# A nanobody against the C-terminal region of an MscS channel protein

Target, a mechanosensitive ion channel MscS C-terminal domain-containing protein: MEKRRIHFTFGVVYGTSTKKLKKILGIVKDIFNEIELADIDRVHFKEFGDFSLNFEVAYYIGTGDYNKYMDVQQEINFALKEQFEKEGIEFAYPTQTIFVNK

Starting binder, a nanobody (VHH): EVQLLESGGGLVQPGGSLRLSCAASGRTDSIYAMGWFRQAPGKGREFVATIGWKLGITYYGDSVKGRFTISRDNSKNTAYLQMNSLRAEDTAVYYCAAALRPSRRWIQEGGYDYWGQGTQVTVSS

In silico complex, binder last:
Amino acid sequence: MEKRRIHFTFGVVYGTSTKKLKKILGIVKDIFNEIELADIDRVHFKEFGDFSLNFEVAYYIGTGDYNKYMDVQQEINFALKEQFEKEGIEFAYPTQTIFVNK
Amino acid sequence: EVQLLESGGGLVQPGGSLRLSCAASGRTDSIYAMGWFRQAPGKGREFVATIGWKLGITYYGDSVKGRFTISRDNSKNTAYLQMNSLRAEDTAVYYCAAALRPSRRWIQEGGYDYWGQGTQVTVSS
């Protein structure tokens, strides 16, 4: 096997609309269309998390480029951050609901 | 069909700057990336820079990184190559290229479907 399969996840806030959730899939595919050395395998809205709507991404990268994995992942992360800012999509953060009786 | 028209080449002193333009016409809605290659006399074509058309993700050849900047204007279907701090070794014919497929190594000639006729850049001391 000459390719390495890389897997990562990210989450968005529960307030994210279904339309935007579907748009995230396209955004990820568009990013991989422009990234060298990485071939997307799949992207899915995978699960409802405790405070986040979770997505899973898998892609392949060549095994001869040991430092290139981190460079490629960094490029993906920057592109994802930028596109989410453009589209008004918010990455999730831990949340709690607190009820105060007075 | 896509047609590519380069402009902006010329004679410049070492340390000087030039800006190349590559205007695309025809079936431009299918463009995934535009790039620049160069060929010095007696040498093969060398990758210079590429830019993804939708998101603007860029890659540069090692010999030009930090000195050249590729950009694009999607509304004009035009890619630009700003060349700063020019050196004698930058002397070459510069070719614009367009890829009509998603990236499969846009840093290589084989990743591009259409080519311009080239514009001469000469850096002489």

The site on the target is rich in acidic side chains. It runs from a helix bearing Asp30, Ile31, Asn33 and Glu34, through a loop at Ile35 and Glu36, into a strand at Ala38 and Asp39. The helical residues Glu75, Ala79 and Gln83 complete it. The binder meets this surface with its CDR2 and CDR3 loops.

Residues are numbered sequentially along each chain, not by an antibody scheme. All structures and binding outcomes here are computed predictions, and none is an experimental measurement.

## Where CDR2 and CDR3 meet the target

Q: The first round exchanges a CDR3 arginine for tryptophan. What does R105W do?

A: Predicted affinity is about the same. The binder's Arg105 only grazes target Glu36 and Leu37, and Trp105 only grazes Glu36, so this side chain probably contributes little at this stage. Elsewhere, binder Trp53 and Tyr59 gain hydrogen bonds to target Glu34, while binder Ile107 loses its contact with Glu36. The starting design remains the best design so far.

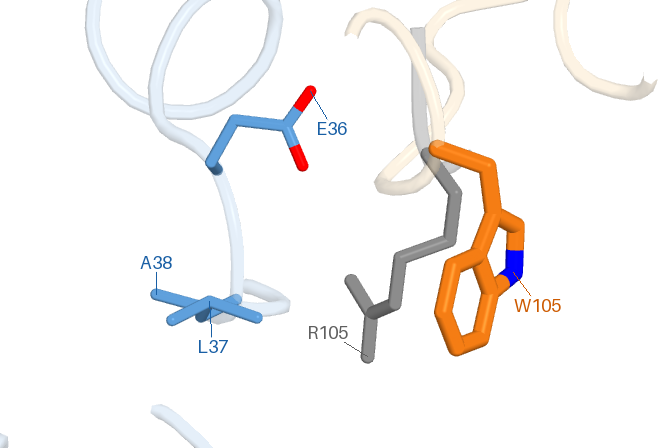
R105W beside target Glu36, Leu37 and Ala38, with the old side chain in gray, the new one in orange and target residues in blue. In every panel, a dashed line is a polar contact in that particular model; the text goes by what most predictions agree on, which may be fewer bonds.

Q: How does G52T, which gives a CDR2 glycine a small branched side chain, fare?

A: The variant is a far poorer predicted binder. The binder's Gly52 makes only glancing contact with target Glu34, yet with threonine there the nanobody cannot be placed reliably. Glycine permits backbone shapes and close approaches that other residues resist, and the loop may depend on either. Gly52 stays.

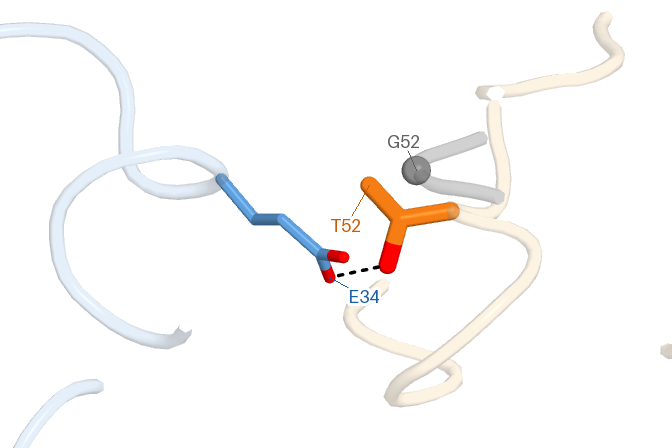
G52T shown with target Glu34.

Q: What about G56I, which puts isoleucine at another CDR2 glycine?

A: It is predicted to diminish binding greatly. The backbone of binder Gly56 hydrogen-bonds to target Glu34, whereas the variant has no dependable bound structure. A bulky, branched residue may distort the turn that presents this backbone. The replacement is dropped.

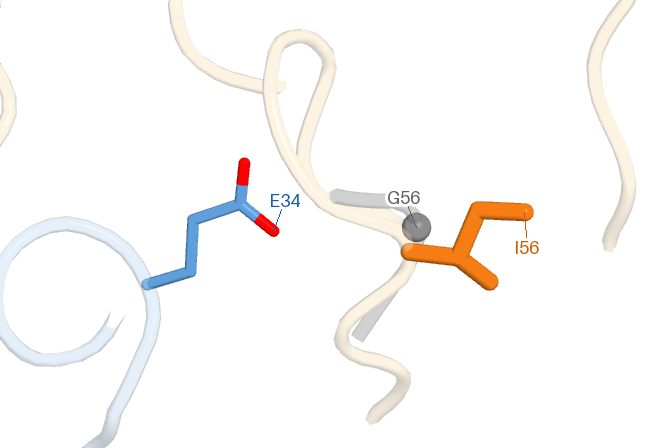
G56I laid onto the earlier design's pose, near target Glu34.

Q: In CDR3, what follows from W106Y, an exchange of one aromatic residue for another?

A: Predicted affinity is higher. The binder's Trp106 rests against target Glu34 and hydrogen-bonds through its backbone to Glu36. Tyr106 keeps the backbone bond and gives up the packing. A smaller, more polar ring may sit more easily among acidic groups, though the contacts alone do not explain the gain. W106Y is carried forward.

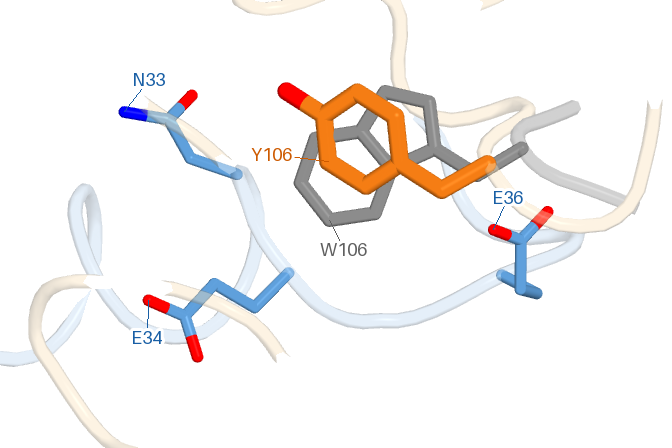
W106Y with target Asn33, Glu34 and Glu36.

Q: Back in CDR2, what does the hydrophobic leucine of G52L bring?

A: It brings much lower predicted affinity than the best design so far. In place of glycine's light touch on target Glu34, there is no trustworthy arrangement of the complex. Leucine and threonine differ chemically, which suggests that losing glycine is the shared problem. Gly52 is retained.

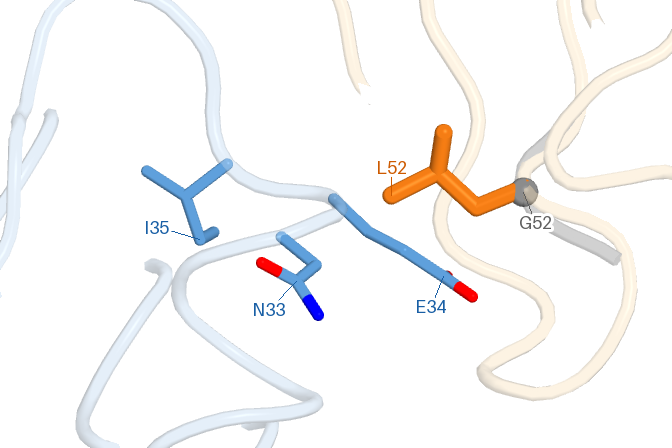
G52L laid onto the earlier design's pose, with target Asn33, Glu34 and Ile35.

Q: R104W trades a positive charge in CDR3 for a large ring. Which way does the prediction move?

A: This design is a poorer predicted binder. The binder's Arg104 lies against target Asn33 and forms a salt bridge with Asp39. Trp104 spreads over target Glu36, Leu37, Ala38 and Asp39, and adds a hydrogen bond between its backbone and that of Leu37. On this acidic surface, broader packing apparently does not repay the lost charge pair, and Arg104 stays.

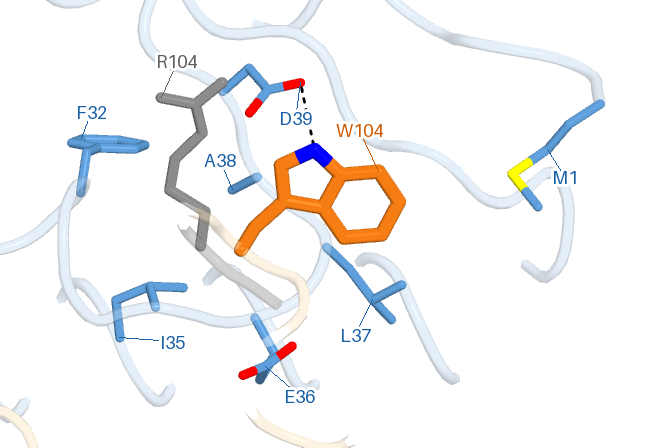
R104W with nearby target residues, including Glu36, Leu37, Ala38 and Asp39.

## CDR2 against the target's helices

Q: What happens when L55S makes a CDR2 leucine small and polar?

A: Predicted affinity falls steeply. The binder's Leu55 nestles among target Asp30, Ile31, Glu34 and Gln83, with its backbone bonded to Glu34. With serine, no convincing complex emerges. Ile31 and the carbon stems of its polar neighbours probably form a greasy patch that serine cannot cover. The replacement is discarded.

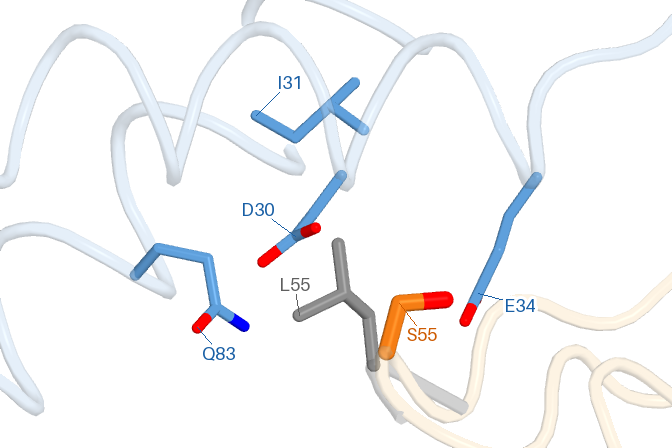
L55S laid onto the earlier design's pose, among target Asp30, Ile31, Glu34 and Gln83.

Q: And L55I, which keeps the size of the side chain but moves its branch?

A: This replacement is predicted to boost binding. Ile55 touches the same target residues as leucine and preserves the backbone bond to Glu34. Since the partners are unchanged, a snugger fit is only an inference. The best design so far now carries L55I+W106Y.

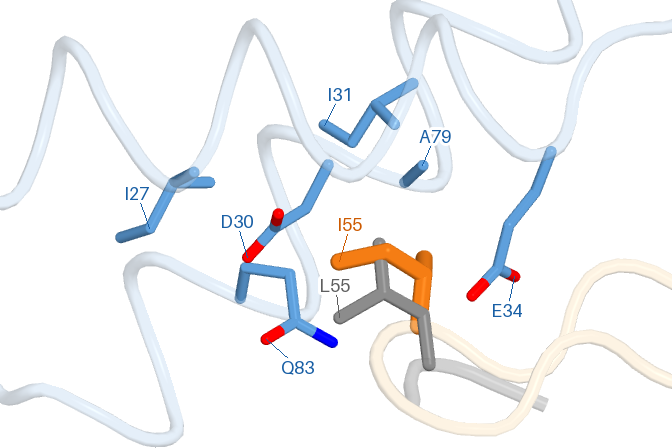
L55I surrounded by target Ile27, Asp30, Ile31, Glu34, Ala79 and Gln83.

Q: Next door, K54L replaces lysine with leucine. What is the result?

A: The result is a much poorer predicted binder. The binder's Lys54 both leans on target Asp30 and forms a salt bridge with it. Leu54 still touches Asp30, keeps the backbone bond to Glu34 and also reaches Gln83, but it has no charge to pair. The missing salt bridge is the likely cause, and lysine is kept.

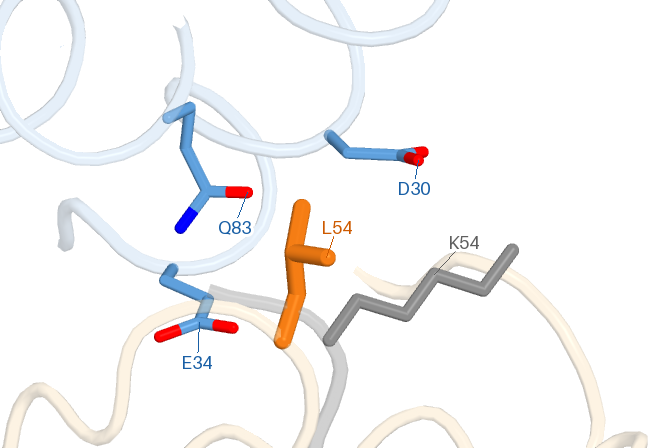
K54L with target Asp30, Glu34 and Gln83.

Q: How does binder position 55 respond to an aromatic ring, in I55Y?

A: Predicted affinity is far lower. Tyr55 retains all of isoleucine's target partners and adds Ala79, so no lost contact accounts for the drop. The ring may be too large, or its hydroxyl too polar, for this patch. Touching more residues need not mean fitting better. Ile55 remains.

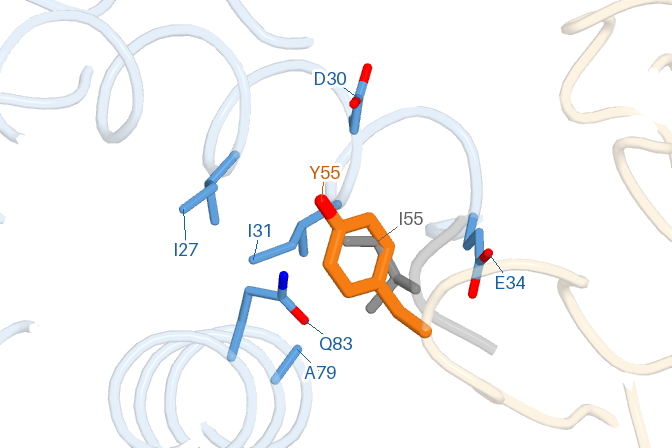
I55Y among target Ile27, Asp30, Ile31, Glu34, Ala79 and Gln83.

Q: Asparagine is nearer to isoleucine in size and carries an amide. What does I55N do?

A: It is predicted to diminish binding severely. Where Ile55 sits against target Ile31 and its neighbours, the Asn55 variant has no well-defined placement. Taken with serine and tyrosine, this suggests that the position needs a medium-sized aliphatic side chain. The best design so far is unchanged.

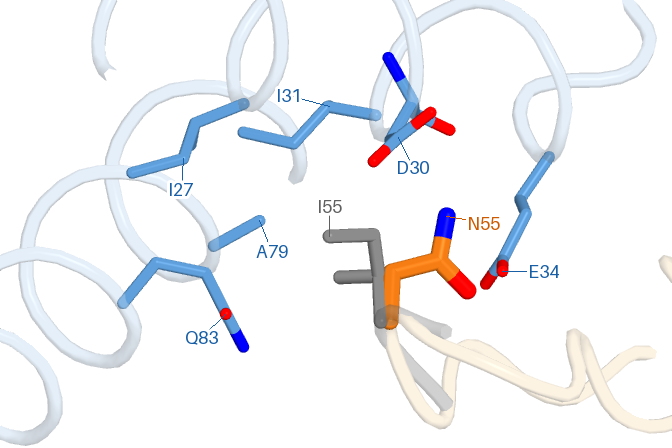
I55N laid onto the earlier design's pose, with target residues including Asp30, Ile31, Glu34 and Gln83.

## Both loops along target Asn33 to Asp39

Q: This round lengthens a CDR3 serine into lysine. How does S103K compare?

A: It makes a better predicted binder. The binder's Ser103 hydrogen-bonds to target Asn33 and Glu36 in the starting design, but by now has no consistent partner, and Lys103 merely brushes Asn33. The larger shift is nearby: binder Arg105 settles against target Glu36 and takes over the Asp39 salt bridge from binder Arg104. The benefit may come from this rearrangement, or from extra positive charge near an acidic surface. S103K joins the best design so far.

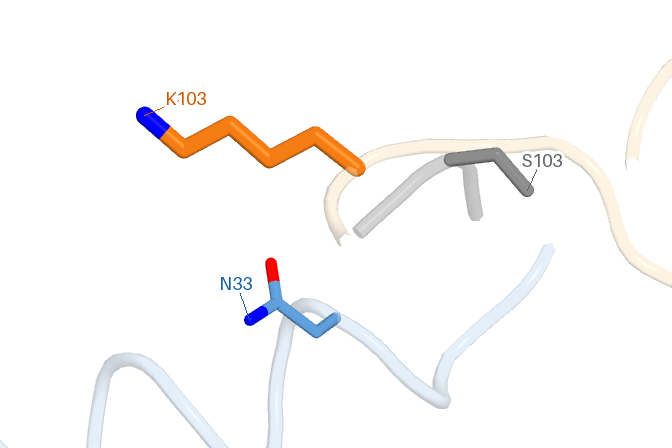
S103K beside target Asn33.

Q: G52A adds just a methyl group to CDR2. What is its effect?

A: Predicted affinity drops sharply. Glycine's faint contact with target Glu34 gives way to a complex too uncertain to interpret. Because alanine is the smallest possible addition, the requirement appears to be for glycine itself, which stays.

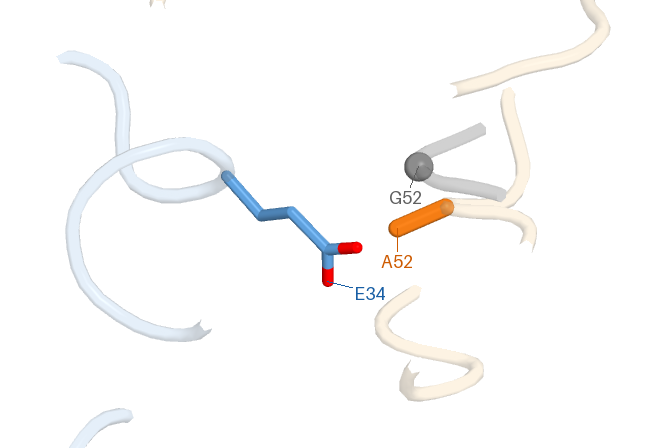
G52A shown with target Glu34.

Q: What does a small polar residue do further along CDR2, in G56S?

A: The variant is a poorer predicted binder, though the loss is milder than with isoleucine. Ser56 keeps glycine's backbone hydrogen bond to target Glu34, so the contacts leave the decline unexplained. The turn may accommodate serine at the cost of some strain. Gly56 is retained.

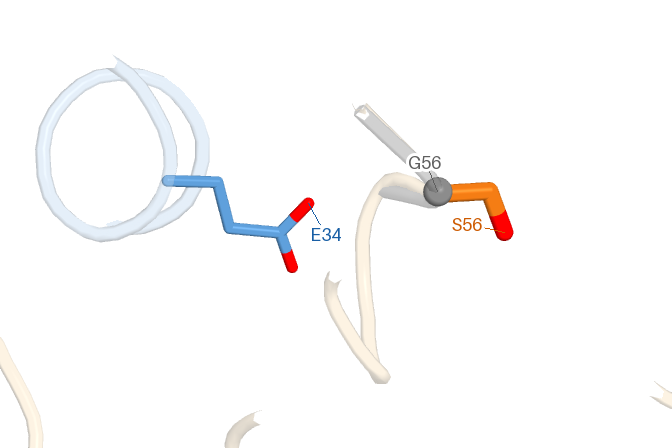
G56S next to target Glu34.

Q: Tyrosine offers both a ring and a hydroxyl. How does G52Y turn out?

A: Its predicted affinity is much lower. The binder's Tyr52 lies against target Glu34, which glycine only skims, and also touches and hydrogen-bonds to Glu36. Binder Lys54 gains packing with Asp30, and binder Tyr59 gains a bond to the Glu34 backbone. However, binder Trp53 loses its backbone bond to Glu34, and binder Arg105 moves its salt bridge from Asp39 to Glu36. The new contacts seem to come at the expense of a more favorable loop arrangement, and G52Y is set aside.

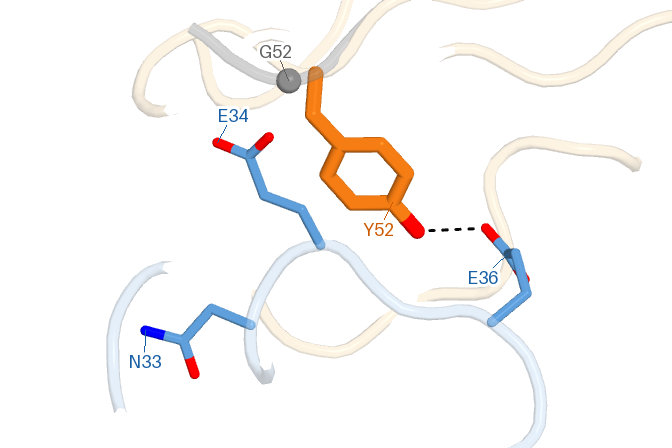
G52Y with target Asn33, Glu34 and Glu36.

Q: What comes of placing histidine's polar ring in CDR2 with G56H?

A: Binding is predicted to diminish greatly. The backbone bond from Gly56 to target Glu34 cannot be followed in the variant, whose position on the target is uncertain. Both bulky residues tried here cost more than serine, consistent with a tight turn that has little spare room. Glycine stays.

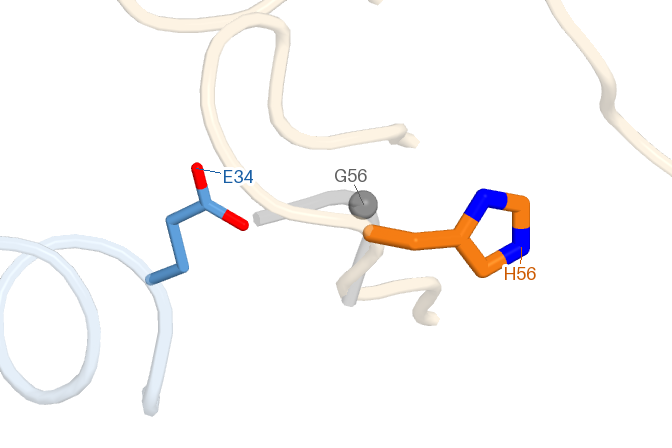
G56H laid onto the earlier design's pose, near target Glu34.

Q: Methionine is unbranched and flexible. Where does G52M leave the design?

A: It leaves a far poorer predicted binder. No credible bound structure replaces the one in which Gly52 grazes target Glu34. A flexible side chain is evidently no substitute for glycine, and the replacement is not kept.

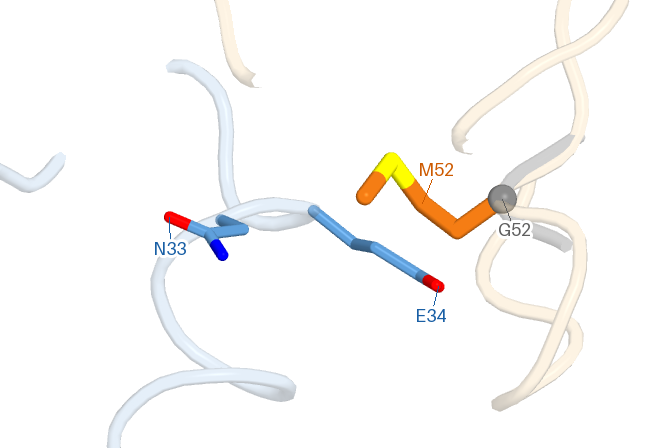
G52M with target Asn33 and Glu34.

Q: In CDR3, Y106E exchanges an aromatic ring for a carboxylate. What happens?

A: Predicted affinity is lower. The binder's Tyr106 hydrogen-bonds through its backbone to target Glu36, whereas Glu106 brings a negative charge close to that same acidic residue. Binder Arg105 also loses its salt bridge to Asp39. Repulsion and the lost pair probably outweigh the packing gained by binder Lys54 with target Asp30 and binder Pro102 with target Asn33. Tyr106 stays.

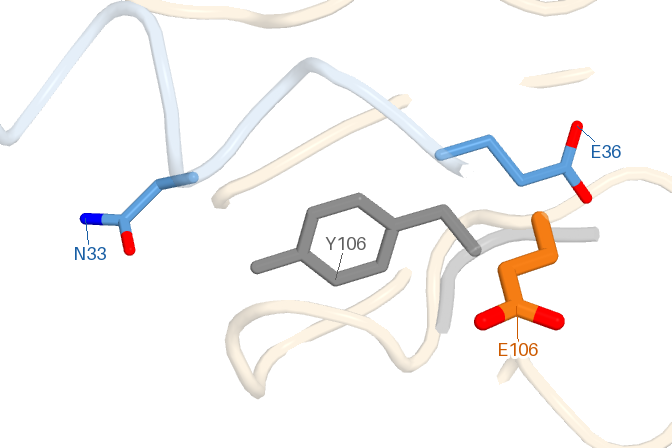
Y106E beside target Asn33 and Glu36.

## The interface as a whole

The best design overall carries L55I+S103K+W106Y and is a far better predicted binder than the starting nanobody. Its interface is modelled with confidence.

Its sequence: EVQLLESGGGLVQPGGSLRLSCAASGRTDSIYAMGWFRQAPGKGREFVATIGWKIGITYYGDSVKGRFTISRDNSKNTAYLQMNSLRAEDTAVYYCAAALRPKRRYIQEGGYDYWGQGTQVTVSS

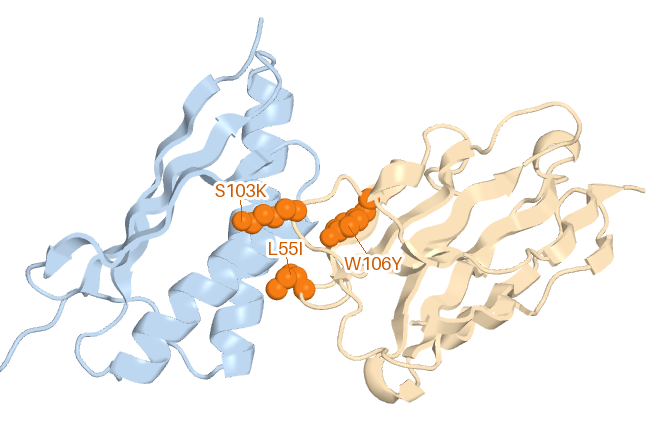
The whole final complex, with the target in pale blue, the binder in pale orange and the side chains that differ from the start as orange spheres.

The predictions favor a CDR2 whose backbone, from Trp53 through Ile57, hydrogen-bonds to target Glu34. That arrangement appears to need glycine at binder positions 52 and 56, where every replacement tried lowers predicted affinity. Binder position 54 does best with its lysine facing target Asp30. Position 55 calls for a medium-sized aliphatic residue against target Ile31, with isoleucine ahead of leucine. Binder Ile57, Tyr59 and Ile107 extend the interface over target Ile35, Glu36 and Glu75, although no round tests them.

In CDR3, the predictions lean toward positive charge: lysine at 103, arginine at 104, and an Arg105 that seems dispensable at first but ends up paired with target Asp39. At binder position 106, tyrosine is preferred to tryptophan or glutamate.

The predictions argue against replacing either of those CDR2 glycines, putting a polar or aromatic residue at 55, bringing negative charge near target Glu36, or trading a salt bridge for extra hydrophobic contact.